# Fitting a minibinder to Photobacterium leiognathi Cu-Zn superoxide dismutase

The surface covered by the binder was a hydrophobic patch of β-strands, flanked by loops bearing aromatic side chains, on the Cu-Zn superoxide dismutase of Photobacterium leiognathi. The binder was a helical protein of 66 residues.

Target sequence: QDLTVKMTDLQTGKPVGTIELSQNKYGVVFTPELADLTPGMHGFHIHQNGSCASSEKDGKVVLGGAAGGHYDPEHTNKHGFPWTDDNHKGDLPALFVSANGLATNPVLAPRLTLKELKGHAIMIHAGGDNHSDMPKALGGGGARVACGVIQ

Starting binder: MTPDERGLIILINQIIEALSDLPPDEQIRRFKKWIKGLSKSDQKQAMKMLYPGIAAGEAAKARAAQ

The binder's first helix crossed target V29, P106, V107 and L108 at the centre of the site. Target N24, K25 and Y26 formed a polar edge, and target F81 and W83 an aromatic rim. Below, residues belong to the binder unless labelled as the target's. All structures and outcomes were predicted computationally, and none was verified by experiment.

## The aromatic rim and the polar edge

The first mutant was Q14L+A18F+D42E. Q14 had rested on target P93 and L108, hydrogen-bonding to the latter's backbone, and A18 on target F81 and W83. D42 had formed a salt bridge with target K25 and a hydrogen bond with target Y26. Computed binding rose sharply, and this became the best design so far. L14 lost the hydrogen bond but reached target V107, while F18 and E42 kept their predecessors' partners. Fuller coverage of the rim may have helped, although no mutation was isolated.

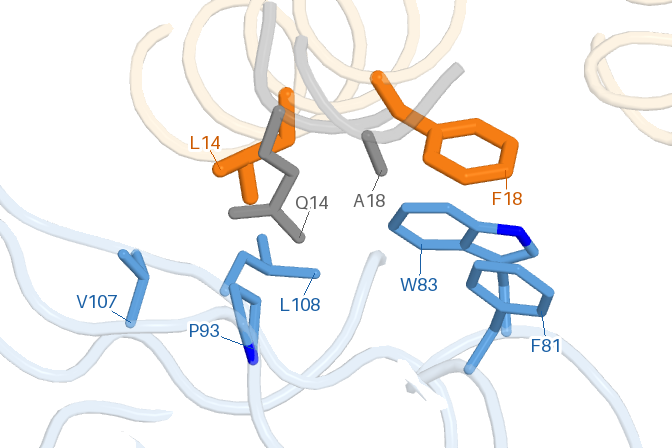
Q14L+A18F beside target F81, W83, P93, V107 and L108, with old side chains gray, new ones orange and target residues blue. The close-ups each come from a single predicted structure, whose polar contacts are dashed; some don't hold up in repeat predictions, and the text doesn't count them.

G7N+W34M+E42D+M49L came next. G7 had grazed target N24, Y26, V29 and L108, W34 had touched target W83, and E42 had held target K25 and Y26; M49 had no regular partner. The modelled interface deteriorated severely, and the mutant was dropped. It could not be placed reliably on the target, so no contacts were available to explain the loss.

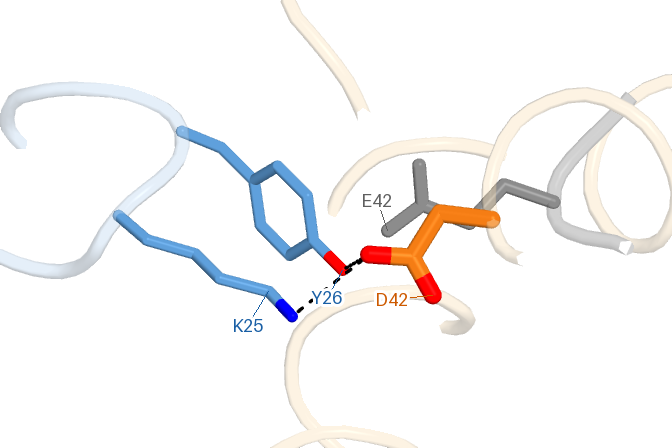
E42D beside target K25 and Y26.

L14Q+F18A+G37T+E42D restored three starting residues and changed a loop glycine without steady target contact. L14 had touched target P93, V107 and L108, F18 the rim, and E42 the polar edge. Computed binding fell far below that of the best design so far. The restored residues made their original contacts, and L19 and R30 reached the rim, but hydrogen bonds from D4 to target K25 and from R6 to target T31 disappeared. The binder may have shifted toward the rim.

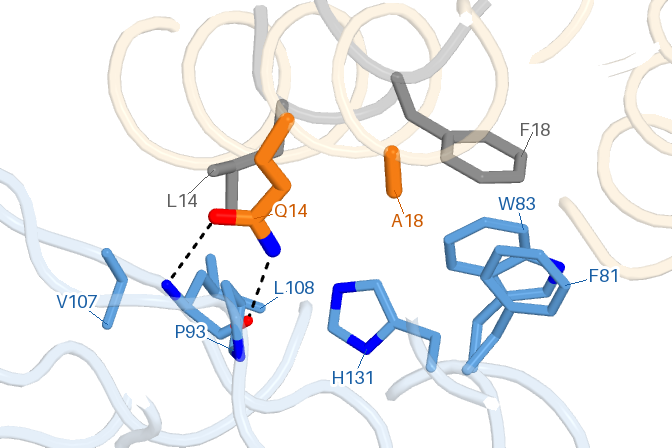
L14Q+F18A near target F81, W83, P93, V107 and L108.

The single mutation L8F enlarged a leucine that lay against target Y26. Computed binding dropped steeply, and no dependable pose emerged. The ring was apparently hard to accommodate in this particular sequence.

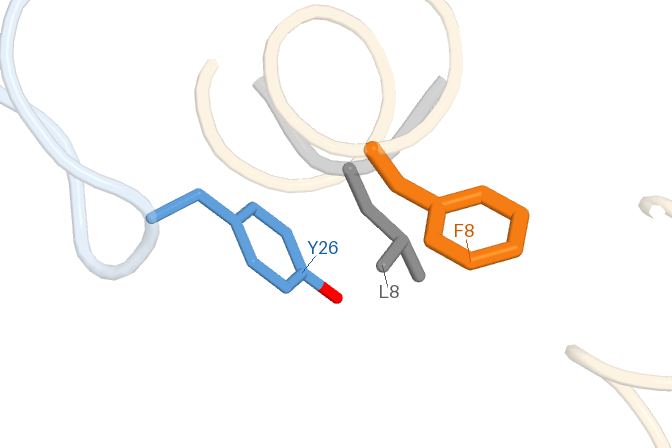
L8F beside target Y26.

## The central strands

In P3D+R6L+I10W+F18Y, the mutations replaced a proline that brushed target N24, an arginine bonded to target T31, an isoleucine seated on target V29, P106, V107 and L108, and a phenylalanine at the rim. The modelled interface became much worse, leaving the binder's position uncertain. Tryptophan may have been too large for the central patch, but any of the mutations could have contributed.

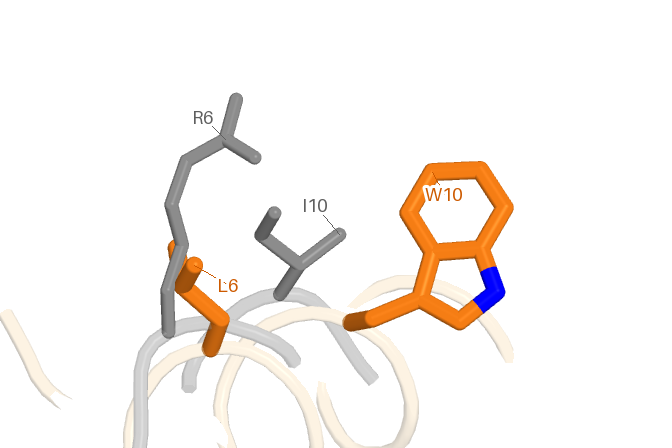
R6L+I10W, with the old binder laid onto the new pose and no target residue near enough to draw.

D4S+I10M+L11M also altered the central isoleucine. D4 had hydrogen-bonded to the backbone of target K25, and L11 had lain against target Y26 and L108. Computed binding went down heavily, again without a trustworthy pose. Flexible methionines may have replaced branched side chains poorly, or serine may have failed to anchor the helix.

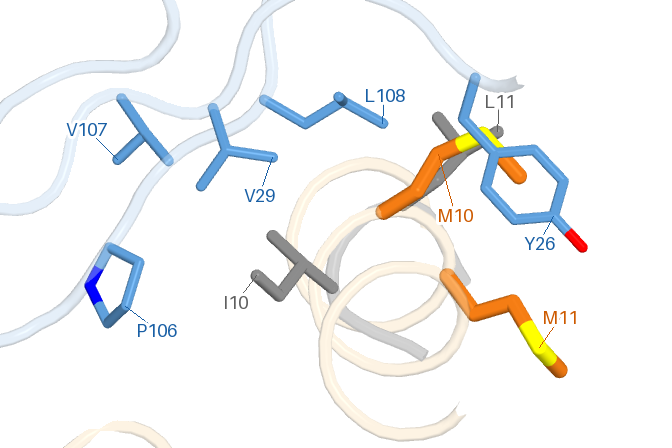
I10M+L11M among target Y26, V29, P106, V107 and L108.

L14Q alone returned glutamine to the position where leucine touched target P93, V107 and L108. The modelled interface improved, and the mutant, still carrying F18 and E42, became the best design so far. Q14 kept all those partners and recovered the hydrogen bond to the backbone of target L108. Its amide probably satisfied a polar group that leucine could only cover. The first mutant's gain therefore seemed to have come from A18F, D42E or both.

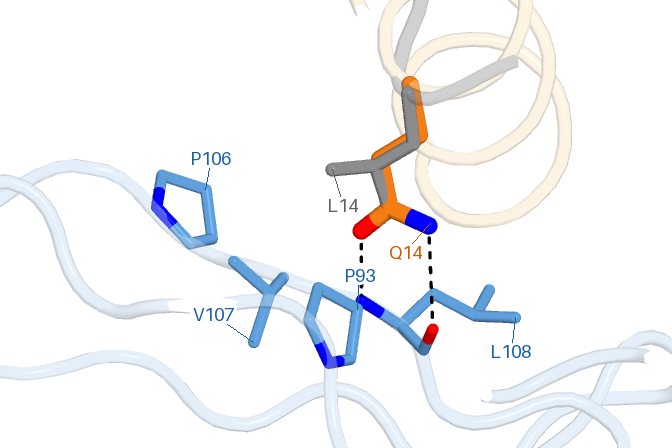
L14Q beside target P93, P106, V107 and L108.

L8D+Q14M+I15F replaced that glutamine, together with L8 on target Y26 and I15 on target W83. A large fall in computed binding followed, and the pose was unresolved. Methionine could not supply the amide's hydrogen bond, and aspartate put a charge where a hydrophobic contact had been; either might have been costly.

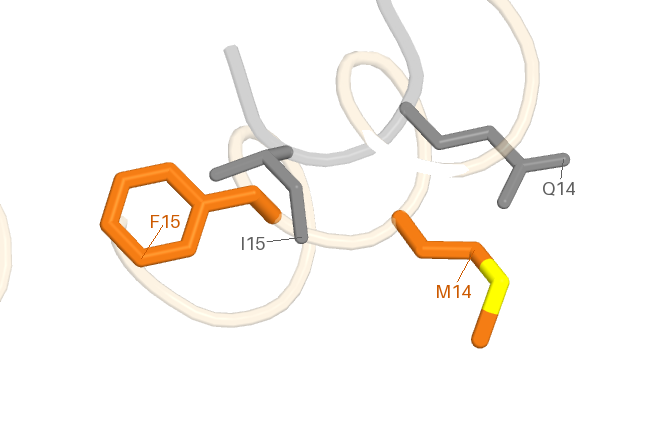
Q14M+I15F, with the old binder superimposed on the new pose and no target residue within drawing range.

R6N+L8M+Q14W+I15W changed the same positions and shortened R6, the partner of target T31. The modelled interface deteriorated greatly, with no reliable placement. Adjacent tryptophans plausibly crowded the helix away from the target.

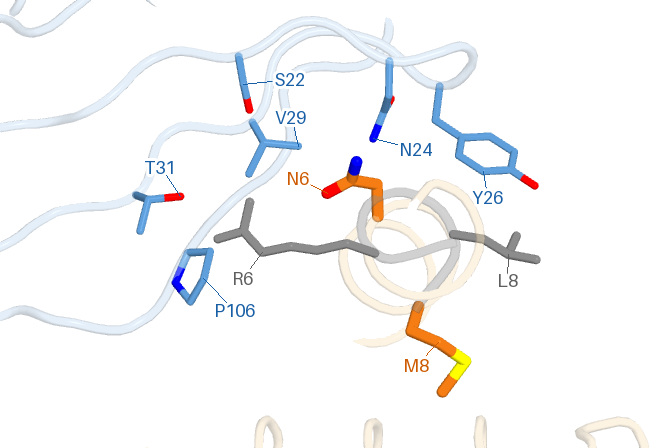
R6N+L8M near target N24, Y26, V29, T31 and P106.

## The flanking loops and the outer helices

The next mutant was L8F+F18A+W34Y+A59K. In the best design so far, L8 touched target Y26 and F18 touched target W83, while neither W34 nor A59 had a steady partner. Computed binding went up, and all four mutations were carried forward. F8 lay on target Y26, A18 on target F81 and W83, and Y34 on target W83 and T84. Elsewhere, L11 gained target P110, Q14 target W83 and L38 target Y26, although R6 lost its hydrogen bond.

Because L8F alone had been so damaging earlier, its effect evidently depended on the surrounding sequence, which now also included Q14. A smaller residue 18 may have let the helices settle differently, but the credit belonged to the combination.

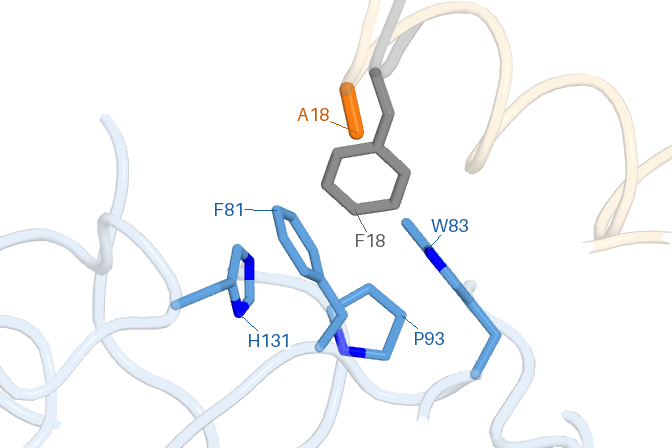
F18A beside target F81, W83, P93 and H131.

P52K replaced a third-helix proline that made no lasting target contact. Computed binding was essentially unchanged, and the mutation was not kept. Q14 lost touch with target V107, and K52 found no partner, suggesting that this position mattered little to the interface.

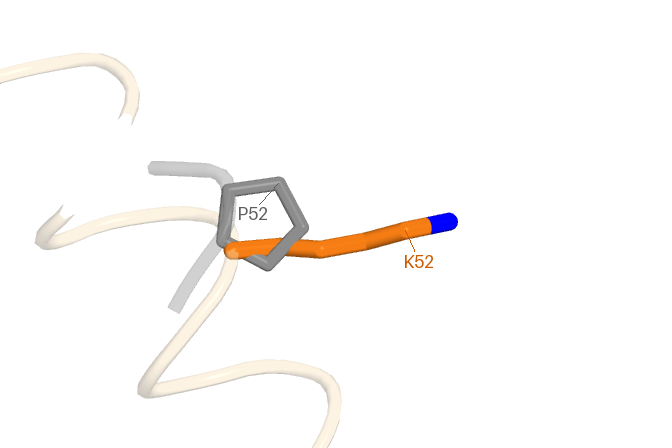
P52K, with no target residue close enough to show.

P3E+D4E+Y34M affected both ends of the site. P3 had skimmed target N24, D4 had bonded to the backbone of target K25, and Y34 had covered target W83 and T84. The modelled interface worsened greatly. The backbone of E3 bonded to target N24, and E4 exchanged the backbone hydrogen bond for a salt bridge with target K25. However, M34 missed target T84, and L11 left target Y26. The lost packing may have outweighed the new polar contacts.

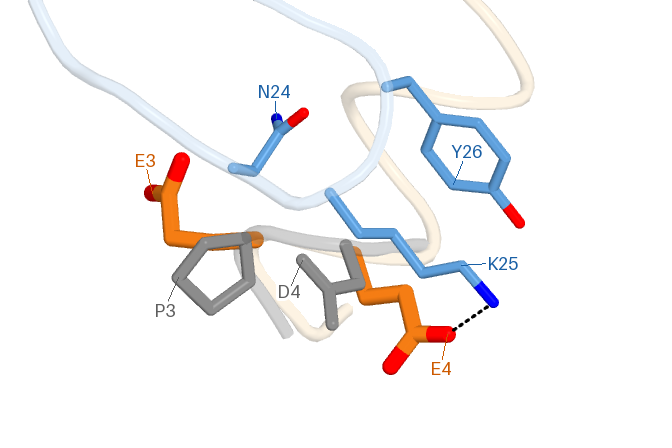
P3E+D4E beside target N24, K25 and Y26.

D4E+G7N+E42D altered both acidic partners of target K25, plus a glycine that lightly touched target N24, Y26 and L108. Computed binding held about level, so the best design so far stood. E4 and D42 each formed a salt bridge with target K25, and N7 pressed against target N24 and L108. Meanwhile I10 lost target L108 and Q14 lost target V107, so gains and losses perhaps cancelled.

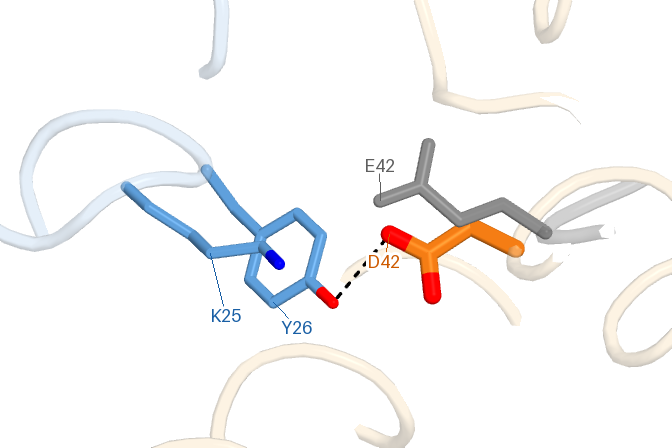
E42D with target K25 and Y26.

P3E+D4E+G7D changed the same proline, aspartate and glycine along the polar edge. Computed binding went down. E3 had no stable partner, E4 paired with target K25, and D7 hydrogen-bonded to target N24. As with N7, I10 lost target L108, suggesting that a side chain at position 7 disturbed the central packing. Clustered negative charges may have added a penalty.

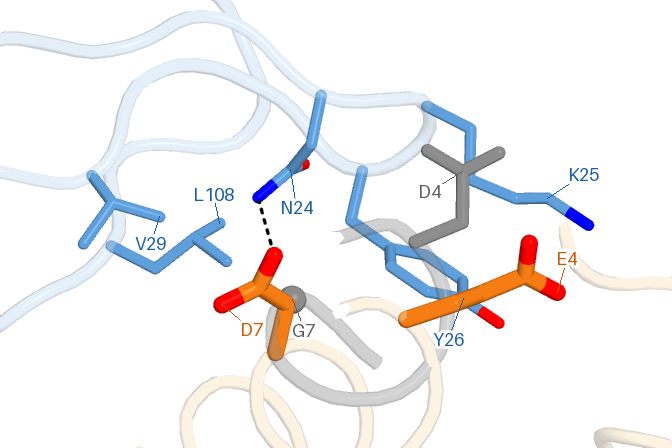
D4E+G7D near target N24, K25, Y26, V29 and L108.

Y34F+S41D+E42D+P52K removed the hydroxyl from the ring on target W83 and T84, shortened the glutamate on target K25 and Y26, and changed two residues lacking steady contacts. The modelled interface was about as good as before, and the mutant was set aside. F34 kept both partners, implying that the ring mattered more than the hydroxyl. D42 retained target Y26 without the salt bridge, and Q14 lost target W83.

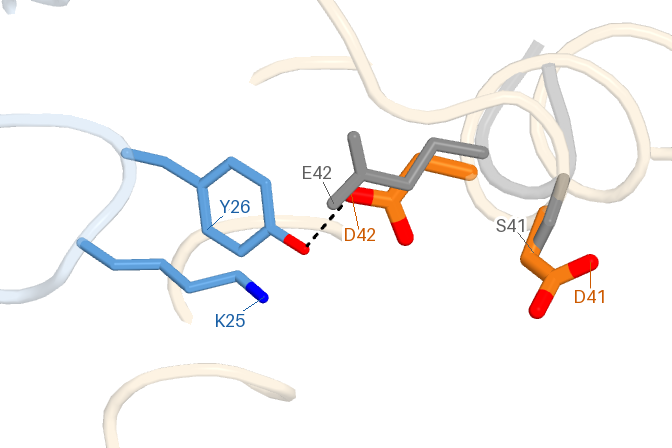
S41D+E42D near target K25 and Y26.

Q14F+A18W+Y34W enlarged three residues that all touched target W83, including the glutamine bonded to target L108. Computed binding plunged, and no convincing pose remained. Crowding at the rim and loss of the amide were both plausible causes.

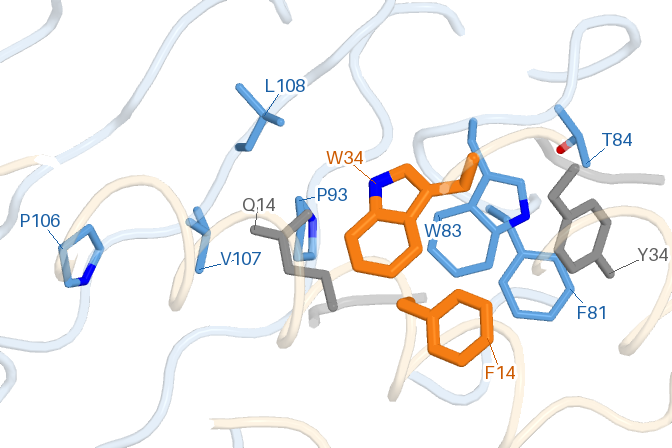
Q14F+Y34W among target F81, W83, T84, P93 and L108.

E42I removed the carboxylate that bonded to target K25 and Y26. Computed binding hardly moved, and E42 was retained. I42 only grazed target Y26, and L11 lost that residue. The glutamate's bonds apparently added little in this design, perhaps because water competes well for exposed polar groups.

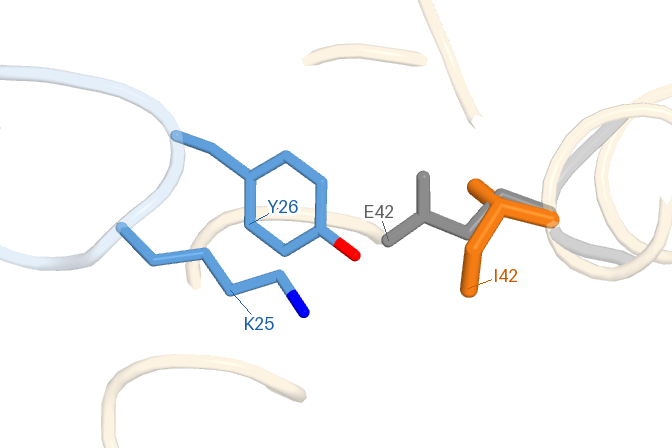
E42I beside target K25 and Y26.

## The interface as a whole

The best design overall came from the mutant L8F+F18A+W34Y+A59K. It differed from the start by L8F+W34Y+D42E+A59K, and its computed binding was far higher, with a confidently predicted interface.

Final binder: MTPDERGFIILINQIIEALSDLPPDEQIRRFKKYIKGLSKSEQKQAMKMLYPGIAAGEKAKARAAQ

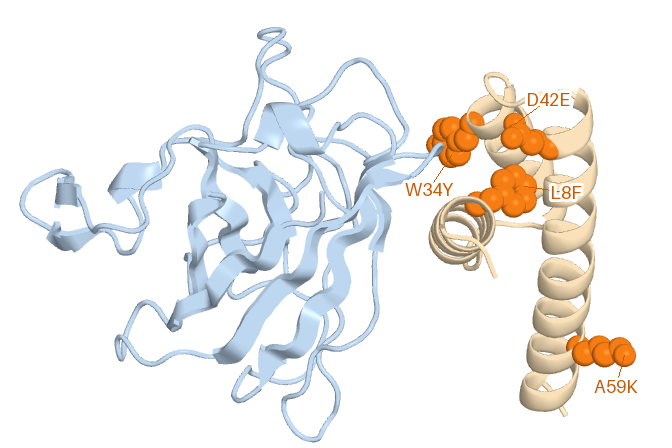
The final complex, with the target pale blue, the binder pale orange and side chains that differ from the start as orange spheres.

The predictions favored a helix with branched hydrophobic residues, I10 and L11, over the patch around target L108, and glutamine at position 14 to combine packing with a backbone hydrogen bond. Of these preferences, only glutamine over leucine was tested alone. At the aromatic rim they favored I15 and a small A18 together with tyrosine or phenylalanine at position 34, although F18 had served in earlier designs. At the polar edge, D4 and E42 met target K25, while F8 and L38 lay on target Y26. F8 suited only one of the two backgrounds tried, and the charge at position 42 was dispensable.

The predictions disfavored combinations that put much bulkier residues at positions 10, 14 or 15, replaced packing residues with methionine, or concentrated acids at the start of the first helix. Extra polar contacts at the edge brought no computed gain when hydrophobic packing was lost alongside them.